The binder in this walkthrough covers a patch where a helix lies beside the strands of a small DUF4177 domain-containing protein from Nocardioidaceae. The surface mixes an exposed tryptophan and other nonpolar side chains with charged residues and an open strand edge.

Target sequence: MHDYGERIVEAAPDAVLEWLKTSAGSAGWTLLAVDDFGRGQHVTWVDAGDRSSRKAQLVAVVTPLDRGGCRVHLRER

Starting nanobody: QVQLQESGGGLVQAGGSLRLSCAVSGSTSSILIMGWYRQAPGKQREFVASINNAGHALYRDSVKGRFTISRDNAKNTVYLQMNSLKPEDTAVYYCNADKGFSFDDDSEDNYWGQGTQVTVSS

Predicted structure:
């Protein structure tokens, strides 16, 4: 597993989410799932070049902050 | 190697406009995200705007509607058009290039310019 770190982004969580989707897509990742867990969203992509079930996944967790903005945590699993 | 050189900063009156440029050179084909950050004295560097390879821009809420990020791929240059400037926008502005989704400023995939000063007087 590889952890790409986390960052506070002072932008609306839905804007950040859509931006992440287009960013990952332009890097060759295929959107697999978006799951809402009440306290944030969990986004999963797979490598578009290989449809193997054993391939690495890119995962982003976008967590709204009470003061505005969101936390974005990105990792590969 | 990626090198970034900002230009276009300066002194401007409140309500005025500036256009920042970031010339990108070196191994540019693998850059996924370009962006602008800013840092005022005694404060942490903060996100301003990003643009990805799909052309999708993301803005800090406090600049949305006033600032526009754009890119010219033929010139390997990224711009920040800043309108309706406020004294609160005073900072050193840094261009950023990221070859990955690195949120770690110390990552070798993350490149920074030297900065250009923007000063907005009231």
């Amino acid at each position: 597993m590889h952890d790409y770190g986390e960052r506070i982004v002072e932008a609306a969580p839905d804007a950040v989410l859509e931006w992440l989707k287009t960013s990952a897509g332009s890097a060759g990742w295929t959107l697999l799932a978006v799951d809402d867990f009440g306290r944030g969203q969990h986004v999963t992509w797979v490598d578009a070049g290989d449809r193997s079930s054993r391939k690495a996944q890119l995962v982003a967790v976008v967590t709204p902050l009470d003061r505005g903005g969101c936390r974005v945590h990105l990792r590969e699993r | 190697q990626v090198q970034l050189q900002e230009s276009g900063g300066g002194l401007v009156q409140a309500g005025g406009s500036l256009r920042l440029s970031c010339a990108v050179s070196g191994s540019t084909s693998s850059i996924l995200i370009m962006g602008w950050y800013r840092q005022a004295p005694g404060k942490q560097r903060e996100f301003v705007a990003s643009i990805n390879n799909a052309g999708h821009a993301l803005y800090r809420d406090s600049v949305k509607g006033r600032f526009t990020i754009s890119r010219d791929n033929a010139k390997n240059t990224v711009y920040l058009q800043m309108n309706s400037l406020k004294p609160e926008d005073t900072a050193v502005y840094y261009c950023n290039a990221d070859k990955g989704f690195s949120f770690d400023d110390d990552s070798e995939d993350n490149y920074w310019g030297q900065g250009t000063q923007v000063t907005v007087s009231s």

Numbering runs sequentially along each chain and follows no antibody scheme. All structures and outcomes here are computed, not measured. Each variant is built on and compared with the reference, the best design so far, and every edit is to the nanobody.

The first variant combines N52L and A54S in CDR2. N52 packs against target W19 and S23 and hydrogen bonds to T22, S23 and the W19 backbone, while A54 grazes target T22 and S26. When the pair is modeled, the complex is strongly destabilized. No reliable pose emerges. Leucine is close to asparagine in size but cannot make its side-chain hydrogen bonds, a plausible cause, though A54S may contribute.

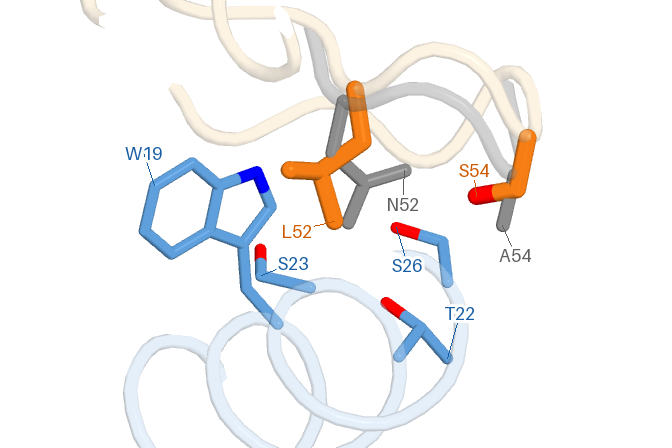
N52L and A54S, overlaid on the reference pose by target W19, T22, S23 and S26, with old side chains gray, new ones orange and target residues blue. These views use one predicted model apiece and draw its polar contacts as dashes; some don't hold up in repeat predictions, and the text doesn't count them.

Next, N52S puts a smaller polar residue at that helix contact, alongside T28I in CDR1, where threonine has no steady partner. The predicted effect is a severe impairment. The nanobody adopts a different pose, with S52 against target A15 and I28 still out of contact. Serine may be too short to reach asparagine's partners.

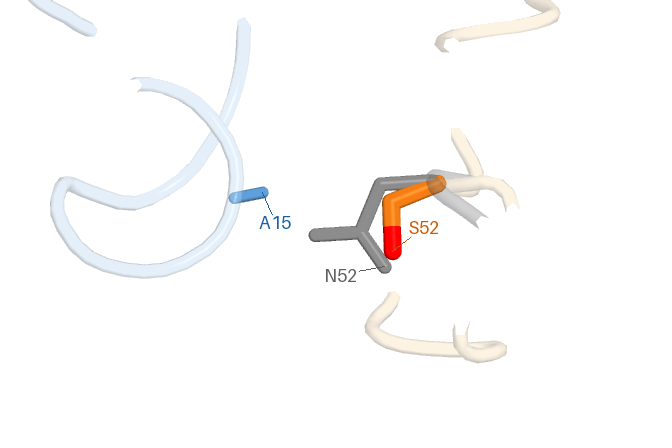
N52S near target A15, with the old binder laid onto the new pose.

Another variant pairs N52L with D105L in CDR3, where aspartate forms a salt bridge with target R7. Relative to the reference, this seems to strongly disfavor complex formation. The model finds no convincing pose. Both edits trade polar interactions for hydrocarbon, and either could be responsible.

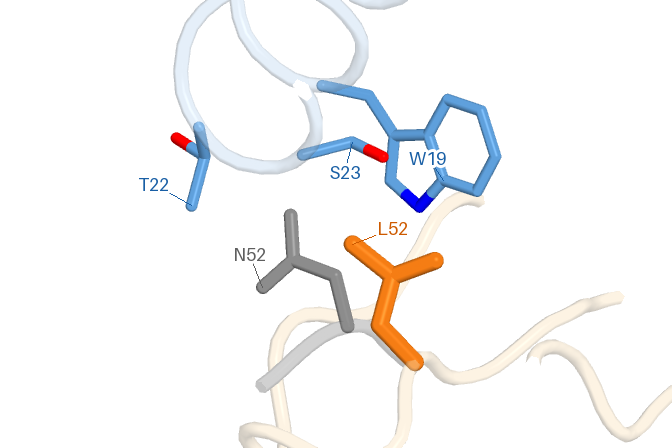
N52L beside target W19, T22 and S23.

H56K changes a CDR2 histidine that packs on target E18, W19 and T22, hydrogen bonding to T22 and, through its backbone, to W19. With lysine installed, the nanobody is expected to be an inferior binder. Only the W19 packing survives. A compact ring with polar nitrogens probably suits this stretch of helix better than a flexible chain.

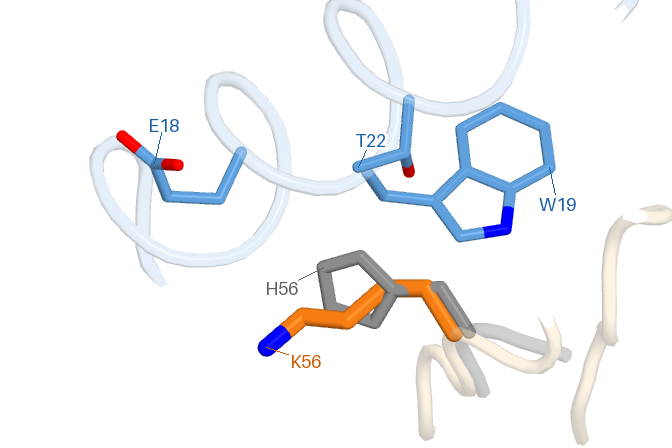
H56K beside target E18, W19 and T22.

S50M and S102D replace two serines: S50 in CDR2 rests on target W19, and S102 in CDR3 brushes target Y4 and R7. In the model, the complex is stabilized, and this variant becomes the reference. M50 still meets W19, D102 packs on Y4, and binder N110 gains a hydrogen bond to R7. Meanwhile, binder N52 loses its bond to the W19 backbone, and binder F101 and F103 lose target L74 and G5, respectively. Methionine may cover the tryptophan more fully, but the credit cannot be divided between the edits.

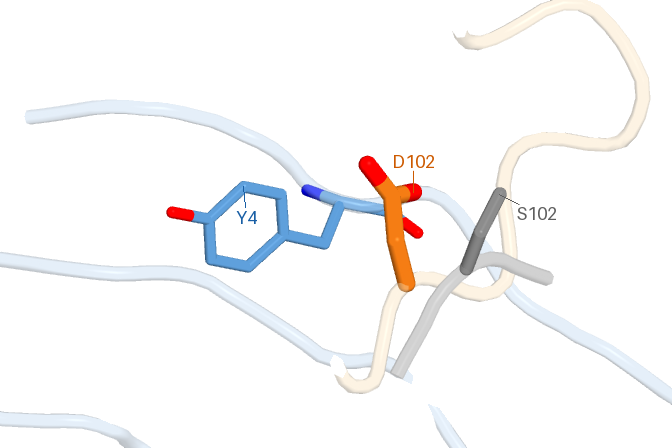
S102D beside target Y4.

N53Q lengthens a CDR2 side chain that only skims target S26. The prediction is an impairment. Glutamine skims S26 just as lightly, and binder F101 even regains target L74, so the contacts do not explain the loss.

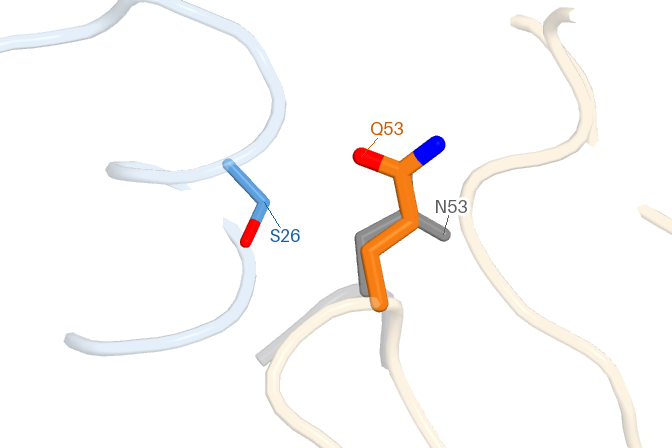
N53Q beside target S26.

H56K now returns with the CDR3 edits N96E and F101L. H56 lies on the helix as before, N96 grazes target R7, and F101 packs against target L20, S23, A24 and L58. Together, the edits seem to disfavor complex formation heavily. K56 keeps its W19 contacts but loses E18 and T22, E96 finds no steady partner, and L101 sits on target S23, A24 and L74. Binder Y37 and N110 lose contacts with R7, and F103 loses target E6. H56K, harmful alone, is a suspect, but may not account for the whole drop.

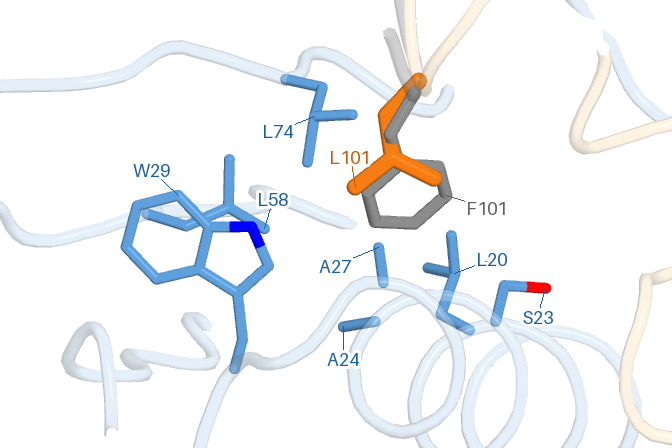
F101L among target L20, S23, A24, L58 and L74.

The next variant combines F101L, at that same spot between helix and sheet, with I51V and D98Q. I51 in CDR2 hardly contacts target W19, and D98 in CDR3 has no steady partner. The result is predicted to be a superior binder, and all three edits carry forward. Q98 hydrogen bonds to target R7, L101 packs on S23, A24 and L74, and V51 remains marginal. Binder L32 also picks up target S26. Glutamine's extra reach may help, and leucine appears to fit the nonpolar patch, though neither is tested alone.

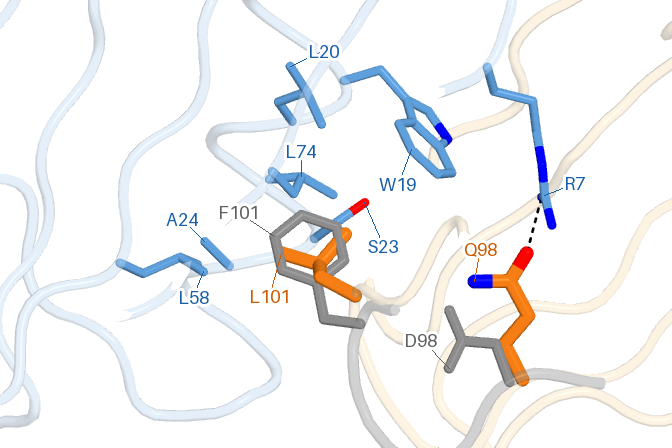
F101L and D98Q with target R7, S23, A24 and L74.

L58Y, F103L and D105L change both CDR2 and CDR3. Binder L58 packs on target A11, A15, V16 and W19, and D105 pairs with target R7. F103 lies against target E6, R7, V72 and L74, its backbone hydrogen bonded to that of Y4. Modeling shows a badly destabilized complex. There is no dependable pose to inspect. Crowding by tyrosine, loss of the aromatic ring and loss of the salt bridge are all candidates.

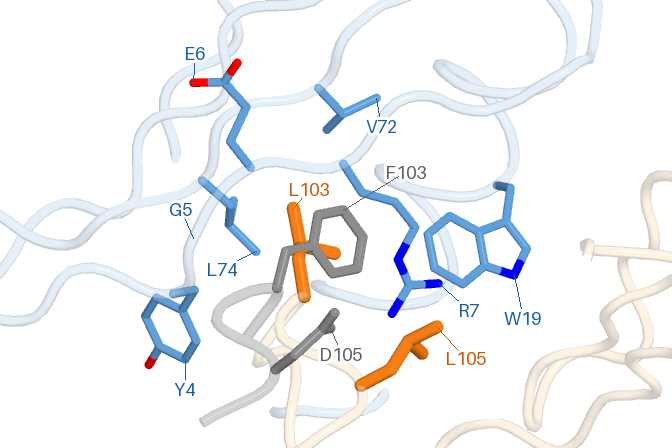
F103L and D105L with target Y4, E6, R7, V72 and L74.

I33G, M50Y and F103A alter the two sides of the interface again. I33 in CDR1 and M50 both pack on target W19, while F103 covers the strands. A large impairment is probable. The model cannot settle on a pose. Glycine and alanine strip away nonpolar surface, and tyrosine may be too bulky beside W19, so no single edit can be blamed.

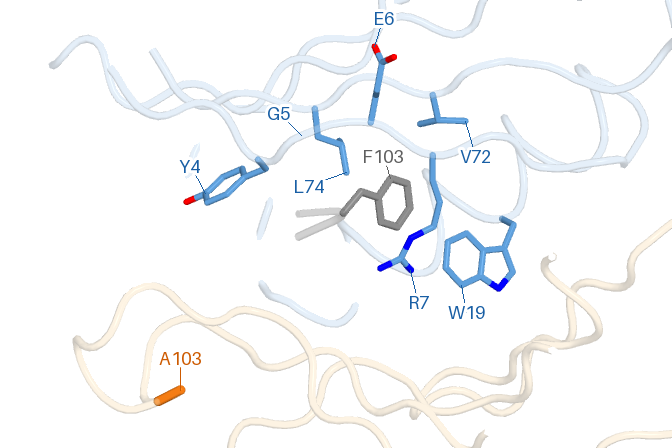
F103A, overlaid on the reference pose by target Y4, E6, R7, V72 and L74.

Y59F, L101F and N110R come next. Y59 in CDR2 brushes target E10 and A11, L101 packs on target S23, A24 and L74, and N110 in CDR3 hydrogen bonds to target R7. This set seems to disfavor complex formation. F59 stays peripheral and F101 reaches further, adding target Y4, A27 and L58, but R110 puts a positive charge near R7. Binder Q98 loses its bond to R7, while L32 and F103 lose target S26 and L74, respectively. Charge repulsion is a reasonable explanation, although the restored phenylalanine may also displace its neighbors.

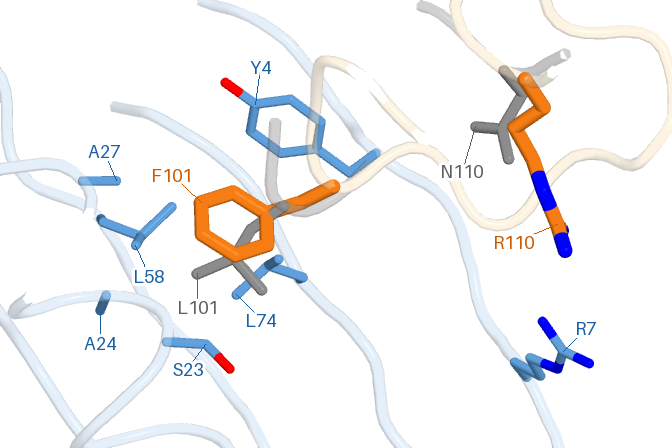
L101F and N110R with target Y4, R7, S23, A24, A27, L58 and L74.

N96E is now tried alone, replacing the asparagine that grazes target R7. With it installed, the nanobody is expected to be a better binder, and it becomes the reference. E96 forms a salt bridge with R7, and binder F103 gains a backbone hydrogen bond to the same arginine, while N110 loses its own bond. Charge pairing probably drives the gain. Glutamate made no such bridge in the earlier three-edit variant, so the benefit appears to depend on its surroundings.

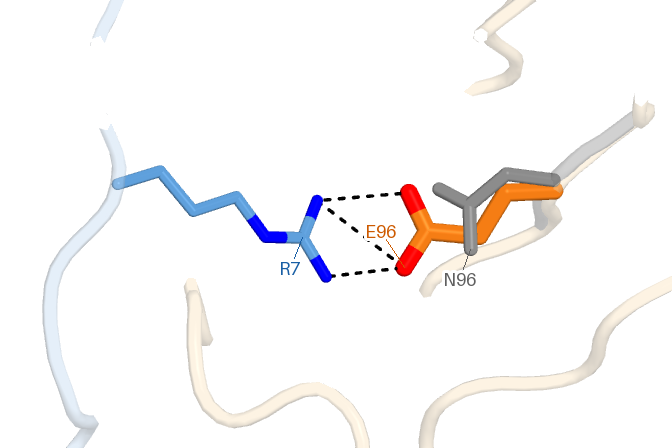
N96E beside target R7.

A54H, L101I and F103A follow. The A54 backbone hydrogen bonds to target S26, L101 sits between helix and sheet, and F103 lies along the strands by target R7. The modeled complex is greatly destabilized. No trustworthy pose remains. Losing the F103 ring is a likely factor, though histidine's bulk and isoleucine's branching could also interfere.

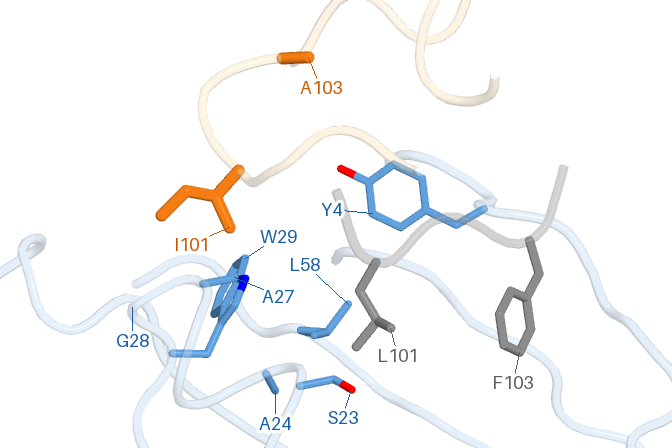
L101I and F103A, overlaid on the reference pose by target Y4, S23, A24, A27 and L58.

D104E extends a CDR3 residue whose backbone hydrogen bonds to the backbone of target Y4. The prediction is a wash, and the reference stands. E104 keeps the bond and adds some packing on Y4. A main-chain interaction that either acid can supply is probably what matters here.

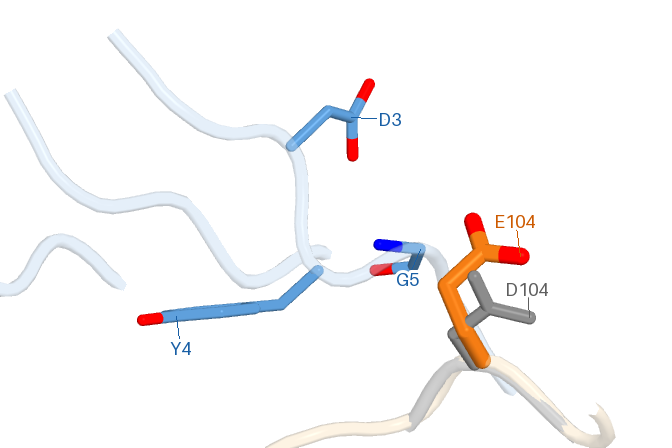
D104E beside target D3, Y4 and G5.

V51I restores the starting residue where valine only just reaches target W19. It seems to leave complex formation unaffected, so valine stays. Isoleucine is equally marginal, which suggests that the earlier gain involving I51V owed more to D98Q, F101L or both.

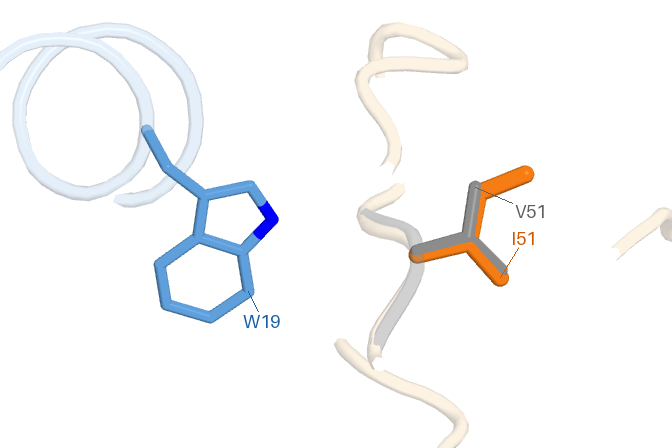
V51I beside target W19.

L32Y enlarges a CDR1 residue that packs on target S26 and A27, while F103T replaces the ring lying on target E6, R7, V72 and L74. The pair is predicted to give a far inferior binder. Y32 keeps only A27, and T103 gives up its strand contacts, merely brushing target E76. Binder D109 picks up target H2, but Y37 and Q98 lose contacts with R7, and L101 loses L74. This suggests that CDR3 slips without its aromatic anchor, though L32Y may share the blame.

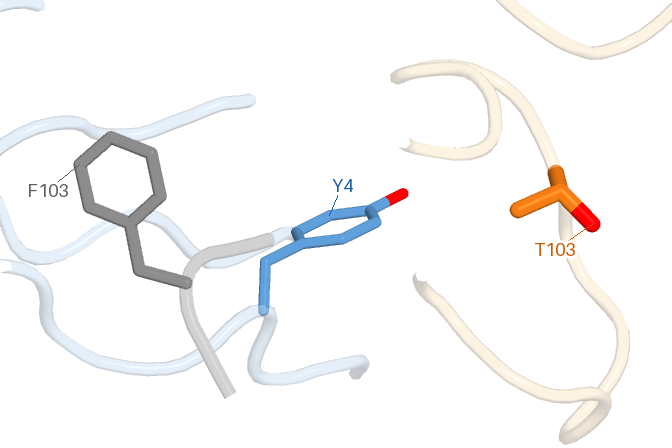
F103T near target Y4, with the old binder laid onto the new pose.

L32Y also appears with N52F, placing aromatic rings where L32 meets target S26 and A27 and where N52 hydrogen bonds to target T22 and S23. When these are modeled, the complex is severely destabilized. No credible pose is found. Phenylalanine cannot replace those bonds, and either ring could crowd the helix.

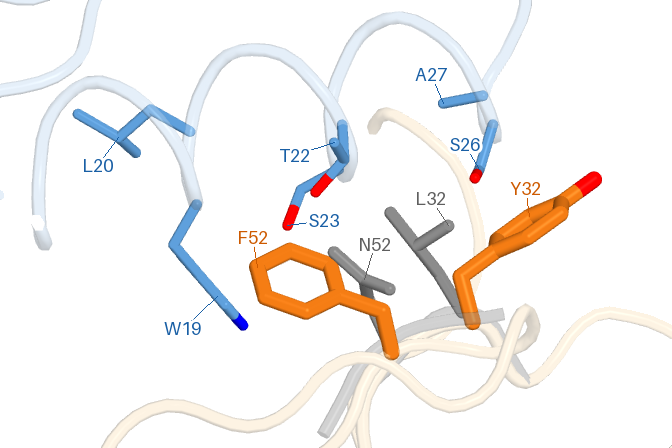
N52F and L32Y, overlaid on the reference pose by target W19, T22, S23, S26 and A27.

The best design overall is the reference established by N96E, carrying S50M, I51V, N96E, D98Q, F101L and S102D. It is predicted to bind far better than the starting nanobody, with a confidently modeled interface.

Final sequence: QVQLQESGGGLVQAGGSLRLSCAVSGSTSSILIMGWYRQAPGKQREFVAMVNNAGHALYRDSVKGRFTISRDNAKNTVYLQMNSLKPEDTAVYYCEAQKGLDFDDDSEDNYWGQGTQVTVSS

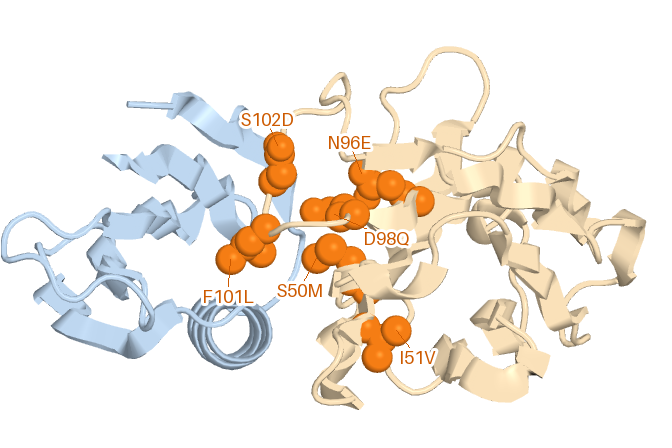
The final complex, with the target pale blue, the binder pale orange and side chains that differ from the start shown as orange spheres.

On the target's helix, the predictions favor nonpolar packing around W19, supplied by binder I33, M50 and L58, with N52 and H56 providing hydrogen bonds to the neighboring polar residues. Leucine serves at binder position 101, between helix and sheet, and F103 covers target V72 and L74 while the CDR3 backbone pairs with target Y4. Target R7 favors acids and hydrogen-bond acceptors, here E96, Q98 and D105, and target E10 is met by binder R60 and the D61 backbone.

The predictions argue against lysine at binder position 56, glutamine at 53 and, less directly, a positive charge near target R7. Every variant that replaces N52 or F103 fares far worse, always with other edits present, so both are best kept. The conservative swaps at 51 and 104 make little predicted difference.